Antibody Fv edits against a Streptomyces carboxypeptidase regulatory-like domain-containing protein

Target, a Streptomyces carboxypeptidase regulatory-like domain-containing protein (possibly one domain of it): MADEIGAEALIIRGRVRDSLGVALPRAVVTLSGAGGGRHLVKTRSAEDGGFTVIAPTHGEYLLAAFSPQLGSQSVAVRLDGRPVEVEFHIDVPGVPGVVPET

Starting Fv, numbered sequentially along each chain: VH: QVQLQQSGPRLVRPSQTLSLTCAISGDSISNTRSIWSWIRQSPSRGLEWLGRTHYYYRWLNDYAVSVKSRITVNPDTSRNQFTLQLNSVTPEDTALYYCARAAQDSSYGYEGFAYWGQGTLVTVSS VL: QSALTQPASVSGSPGQSITISCTGTSSDVENFDFLSWYQQHPDKAPKVLLYEVTERPSGVSSRFSGSKSGNTASLTISGLQAEDQADYHCSSFGNHGYIVFGGGTKLTVL

All structures and outcomes here are model predictions, not experimental measurements.

1. The first trial combines heavy-chain I35H/Y56S with light-chain F93M. Heavy-chain Ile35 touches target Gln69, while Tyr56 in CDR-H2 hydrogen-bonds to target Asp18 and lies against Leu24, Gln69, Leu70 and Val92. Light-chain Phe93 covers target Phe66 and Pro68. The set is expected to hurt greatly, and no reliable pose emerges. Losing the tyrosine is a plausible but unisolated cause.

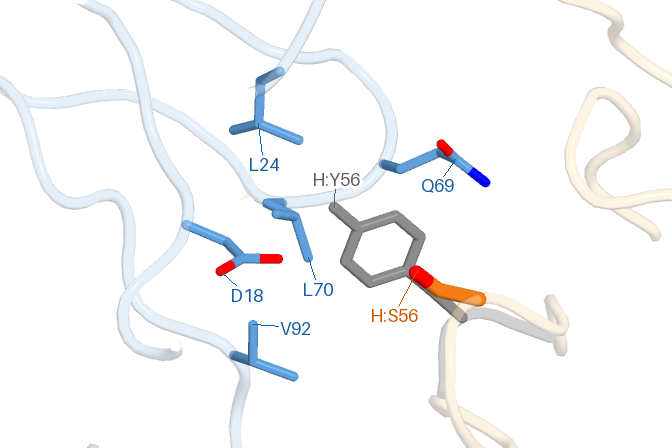
Heavy-chain Y56S laid onto the earlier pose, with the old side chain gray, the new one orange, and target Asp18, Leu24, Gln69, Leu70 and Val92 blue. Each close-up shows one of several predicted models, with close polar atoms joined by dashes; the text counts only contacts that most of the models share.

2. Heavy-chain Y56L replaces the same tyrosine, alongside light-chain F34Y/E52R. Light-chain Phe34 contacts target Val28, Phe66 and Pro68, and light-chain Glu52 forms a salt bridge with target Arg44. These edits are expected to hurt badly, leaving the pose uncertain. An arginine facing target Arg44 may be repelled, although the other edits could also be responsible.

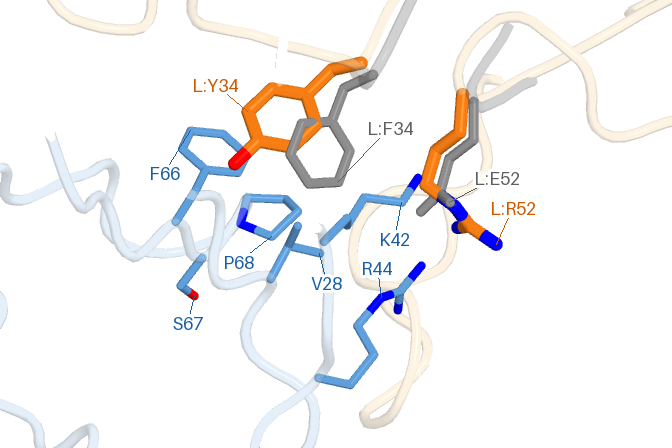
Light-chain F34Y/E52R laid onto the earlier pose, near target Val28, Arg44, Phe66 and Pro68.

3. Heavy-chain G109N accompanies light-chain N31D/G97K. Heavy-chain Gly109 in CDR-H3 grazes target Arg44, light-chain Asn31 in CDR-L1 grazes target Phe66, and light-chain Gly97 in CDR-L3 has no lasting contact. The combination is expected to help and is carried forward. The pose shifts: Asn109 hydrogen-bonds to target Arg26, Asp31 meets target His39, and Lys97 lies along target Leu70 and Gly71. The gain probably comes from putting underused loop positions to work.

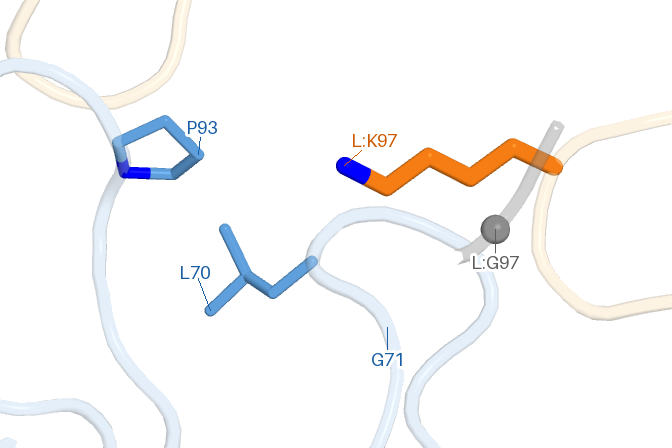
Light-chain G97K with target Leu70, Gly71 and Pro93.

4. Heavy-chain H54F changes a CDR-H2 histidine that rests on target Gln69 and hydrogen-bonds to its backbone. This edit is expected to help and joins the best design so far. Phe54 keeps the packing without the hydrogen bond, and heavy-chain Arg52 regains a bond to that backbone lost in trial 3. A nonpolar ring may fit better here, leaving the polar contact to its neighbour.

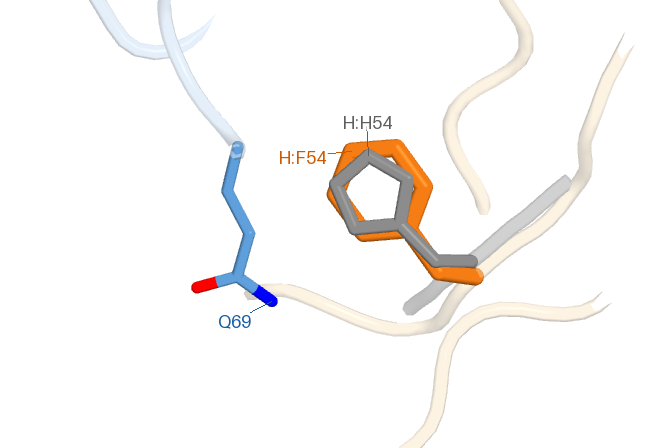
Heavy-chain H54F beside target Gln69.

5. Heavy-chain A103S adds a hydroxyl to a CDR-H3 residue with no persistent target contact. It is expected to make little difference and is not kept. Ser103 also stays out of contact, which probably explains the result, although light-chain Asp33 gains a salt bridge with target Arg44.

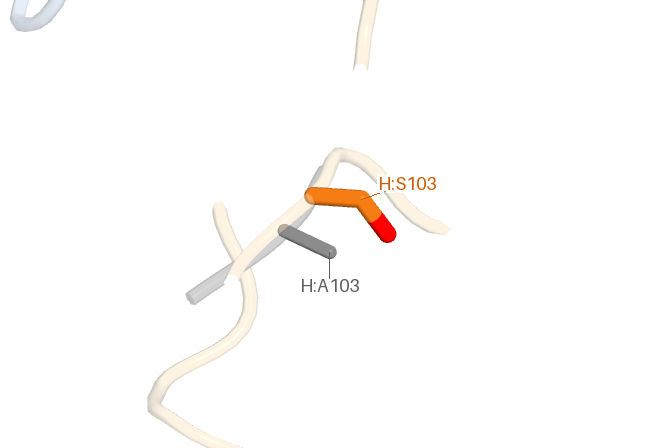
Heavy-chain A103S, with no target residue close enough to draw.

6. Heavy-chain Y56R/R58L is paired with light-chain F34L. Heavy-chain Tyr56 bonds to target Asp18, and heavy-chain Arg58 bonds to the target Pro93 backbone while touching Gly94 and Val95. Light-chain Phe34 contacts target Val28, Arg44, Phe66 and Pro68. The expected effect is about neutral, and the edits are dropped. Arg56 forms a salt bridge with target Asp18 and a hydrogen bond to Gln69, while both leucines keep only some earlier contacts. The new charge pair may offset those losses.

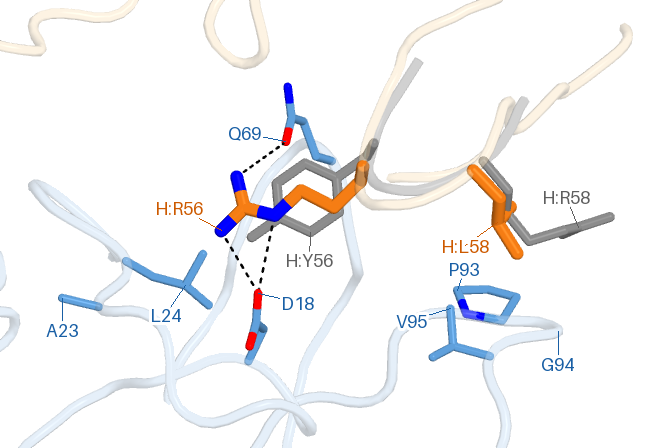
Heavy-chain Y56R/R58L with target Asp18, Gln69, Pro93 and Val95.

7. Heavy-chain Y56A and light-chain D31Y/F34L alter the partner of target Asp18, a salt bridge now made with target Lys42, and the ring on target Phe66 and Pro68, respectively. Together they are expected to hurt severely, and the Fv cannot be placed reliably. Since F34L is tolerated in trial 6, suspicion falls more on the other two edits.

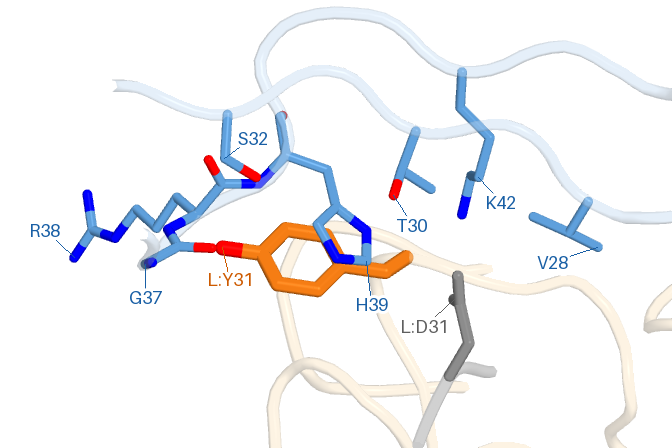
Light-chain D31Y laid onto the earlier pose, near target Arg38, His39 and Lys42.

8. Heavy-chain F54Y adds a hydroxyl to the ring resting on target Gln69. That alone is expected to hurt greatly. Tyr54 hydrogen-bonds to the Gln69 backbone, and heavy-chain Arg52 loses its bond there. The two may compete, but Arg52 loses the same bond in trial 6 at no net cost, so the contacts do not explain the size of the drop.

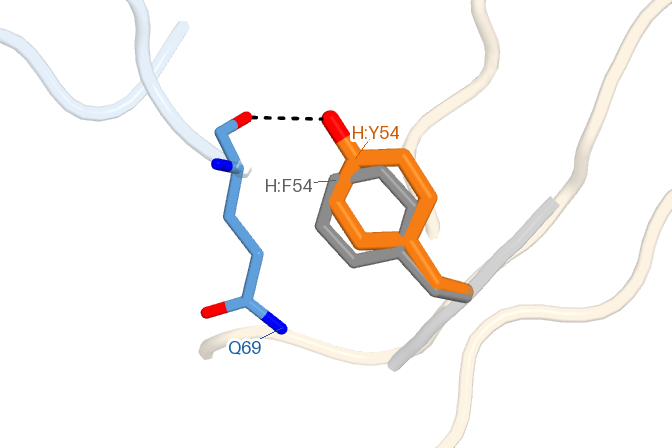
Heavy-chain F54Y beside target Gln69.

9. Heavy-chain S107G comes with light-chain N95R/K97G. Heavy-chain Ser107 brushes target Arg26, light-chain Asn95 has no stable contact, and light-chain Lys97 lies on target Leu70 and Gly71. The trial is expected to hurt substantially. Gly107 and Arg95 gain no contacts, while Gly97 only skims target Phe66. Lost lysine packing is a likely contributor, though the glycines may also loosen their loops.

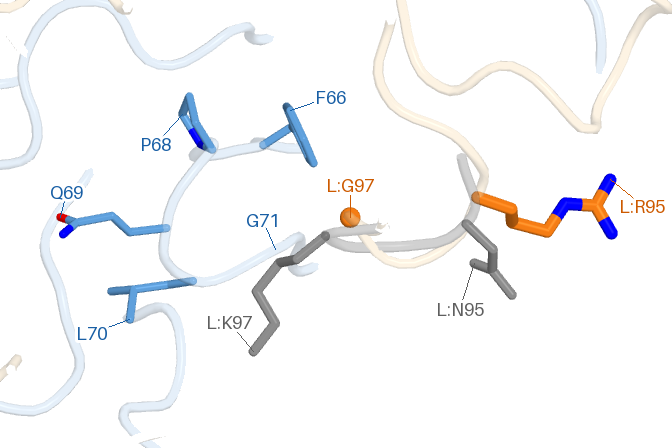
Light-chain N95R/K97G with target Phe66, Leu70 and Gly71.

10. The edits are heavy-chain Y57M/R58S/L60M/Y110V. Tyr57 touches target Leu20 and Val92, Arg58 and Leu60 engage the target stretch from Pro93 to Val95, and Tyr110 meets target Pro68. This group is expected to hurt heavily. Met57 touches target Leu20 and Val22, Met60 and Val110 keep their partners, and Ser58 disengages. A looser hold on target Val92 to Val95 may be the reason, since the tolerated Leu58 of trial 6 still reaches Val95.

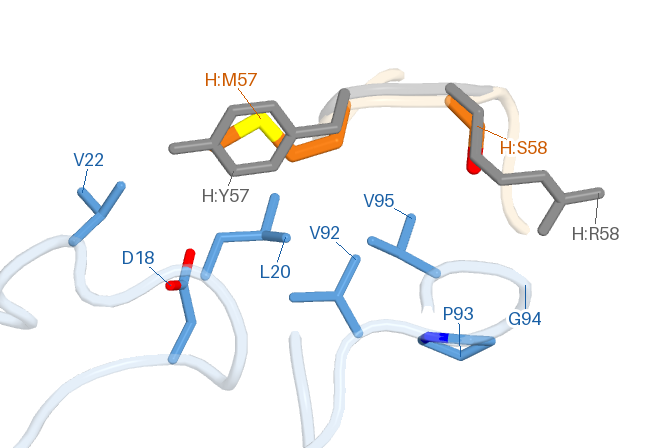
Heavy-chain Y57M/R58S with target Leu20, Val22, Val92, Pro93 and Val95.

11. Light-chain F93L shrinks a CDR-L3 residue lying on target Phe66 and Pro68. No appreciable change is expected, and Phe93 stays. Leu93 retains only the Pro68 contact, suggesting that a smaller hydrophobic side chain suffices.

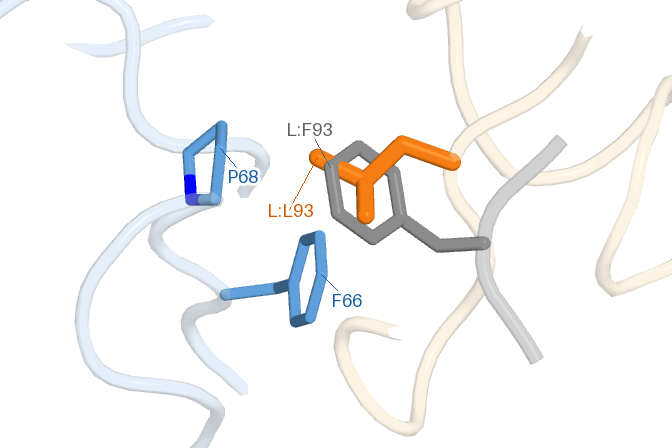
Light-chain F93L with target Phe66 and Pro68.

12. Heavy-chain F54H/N109S and light-chain D31N change the ring on target Gln69, the hydrogen-bond partner of target Arg26 and the acid paired with target Lys42. They are expected to hurt by a wide margin. His54 still touches Gln69, Ser109 bonds to Arg26 without packing against it, and Asn31 loses the salt bridge. Reversing trial 4 probably contributes, as may the lost charge.

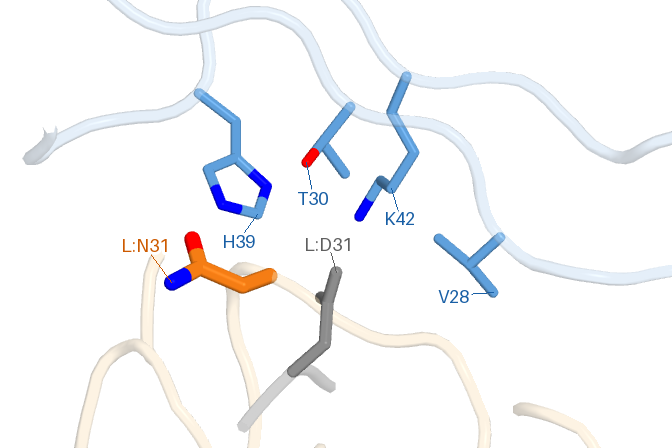
Light-chain D31N with target Val28, Thr30, His39 and Lys42.

13. Heavy-chain Y57T/L60Y is combined with light-chain D31L/D33N. The old heavy-chain residues cover target Leu20, Val92 and Pro93, and both light-chain aspartates pair with target Lys42. The edits are expected to hurt sharply and yield no dependable pose. Removing both acids while reshaping hydrophobic contacts may disturb two patches at once.

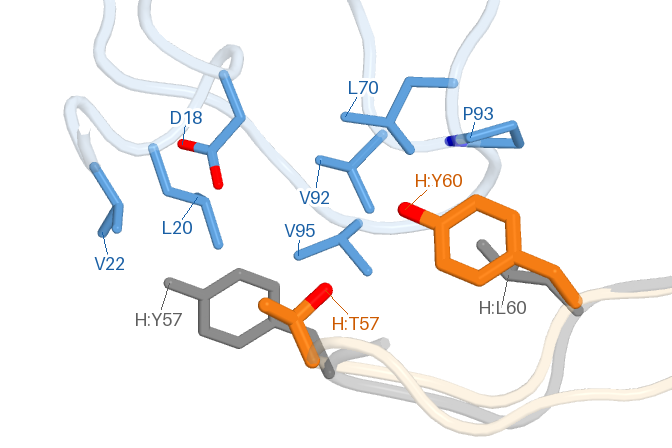
Heavy-chain Y57T/L60Y laid onto the earlier pose, near target Leu20, Val92 and Pro93.

14. Heavy-chain Y55L/Q104F accompanies light-chain D33R/P57R. Heavy-chain Gln104 grazes target Pro25 and Gln69, and light-chain Asp33 touches target Val28 and pairs with Lys42. The other two positions lack lasting contacts. The set is expected to help and becomes the best design so far. Phe104 lies on target Pro68 and Gln69, and Arg33 on target Phe66, while Leu55 and Arg57 remain unengaged. Light-chain Glu30 gains a salt bridge with target Arg38, and light-chain Asp31 a hydrogen bond to target His39. Fuller coverage of the hydrophobic patch may explain the gain, but no edit is isolated.

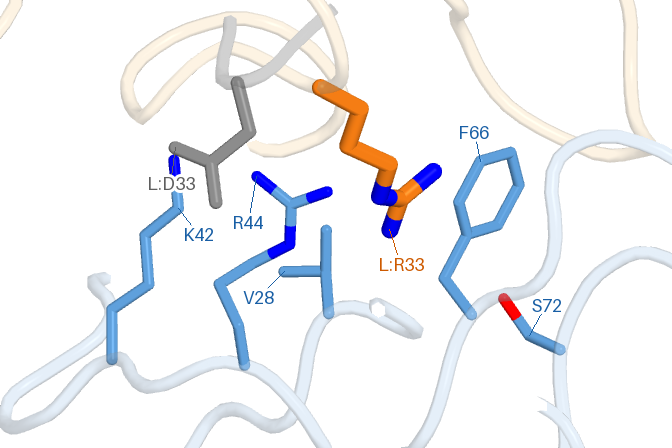
Light-chain D33R with target Val28, Lys42, Arg44 and Phe66.

15. Heavy-chain F54R/Y110F is tried with light-chain E30K/F34L. Heavy-chain Phe54 and Tyr110 touch target Gln69 and Pro68 respectively, light-chain Glu30 pairs with target Arg38, and light-chain Phe34 spans target Val28, Arg44, Phe66 and Pro68. The combination is expected to hurt and is discarded. Arg54 bonds to the target Gln69 backbone as heavy-chain Arg52 lets go, Lys30 disengages, and Phe110 and Leu34 pack less. Reduced packing and charge reversal probably both contribute.

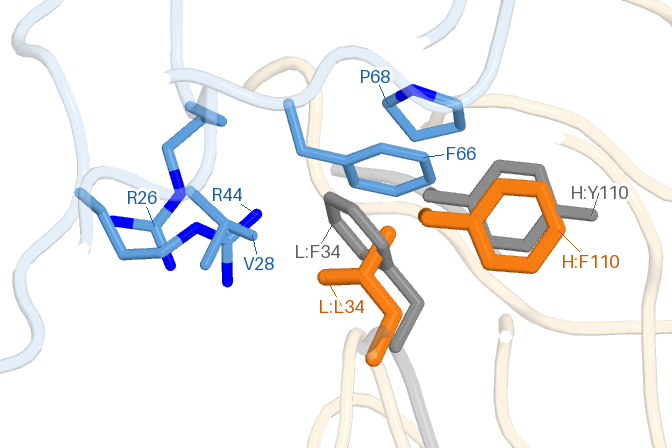
Light-chain F34L and heavy-chain Y110F with target Val28, Arg44, Phe66 and Pro68.

The overall best design comes from trial 14 and is predicted to be far better than the start. It carries heavy-chain H54F/Y55L/Q104F/G109N and light-chain N31D/D33R/P57R/G97K.

Final Fv: VH: QVQLQQSGPRLVRPSQTLSLTCAISGDSISNTRSIWSWIRQSPSRGLEWLGRTFLYYRWLNDYAVSVKSRITVNPDTSRNQFTLQLNSVTPEDTALYYCARAAFDSSYNYEGFAYWGQGTLVTVSS VL: QSALTQPASVSGSPGQSITISCTGTSSDVEDFRFLSWYQQHPDKAPKVLLYEVTERRSGVSSRFSGSKSGNTASLTISGLQAEDQADYHCSSFGNHKYIVFGGGTKLTVL

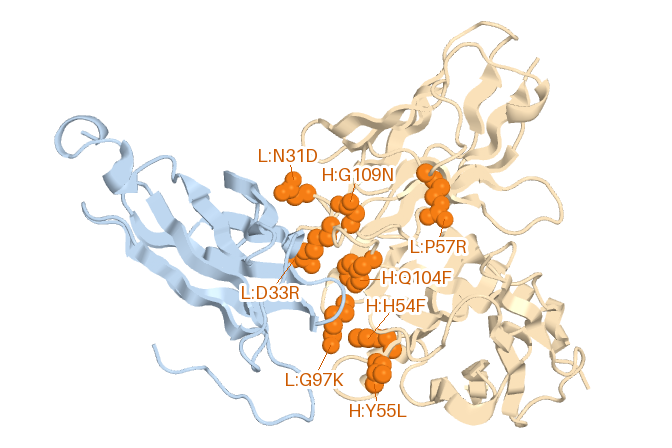
The final complex, with the target pale blue, the binder pale orange and side chains that differ from the start as orange spheres.

The predictions favor hydrophobic cover around target Phe66, Pro68 and Gln69, supplied by heavy-chain Phe54, Phe104 and Tyr110 and light-chain Phe34 and Phe93. Single edits show that phenylalanine is preferred over histidine or tyrosine at heavy-chain 54, and that leucine suffices at light-chain 93.

Grouped edits give less certain support to the surrounding contacts. On the heavy chain, they favor tyrosine or arginine at 56 for target Asp18, substantial side chains at 57 and 58 for target Leu20 and Val92 to Val95, and asparagine at 109 for target Arg26. On the light chain, they favor lysine at 97 along target Leu70 and Gly71, and acids at 30, 31 and 52 facing target Arg38, His39, Lys42 and Arg44. The predictions disfavor polar groups at heavy-chain 54, nonpolar or short replacements at heavy-chain 56, and neutralizing or reversing those light-chain acids.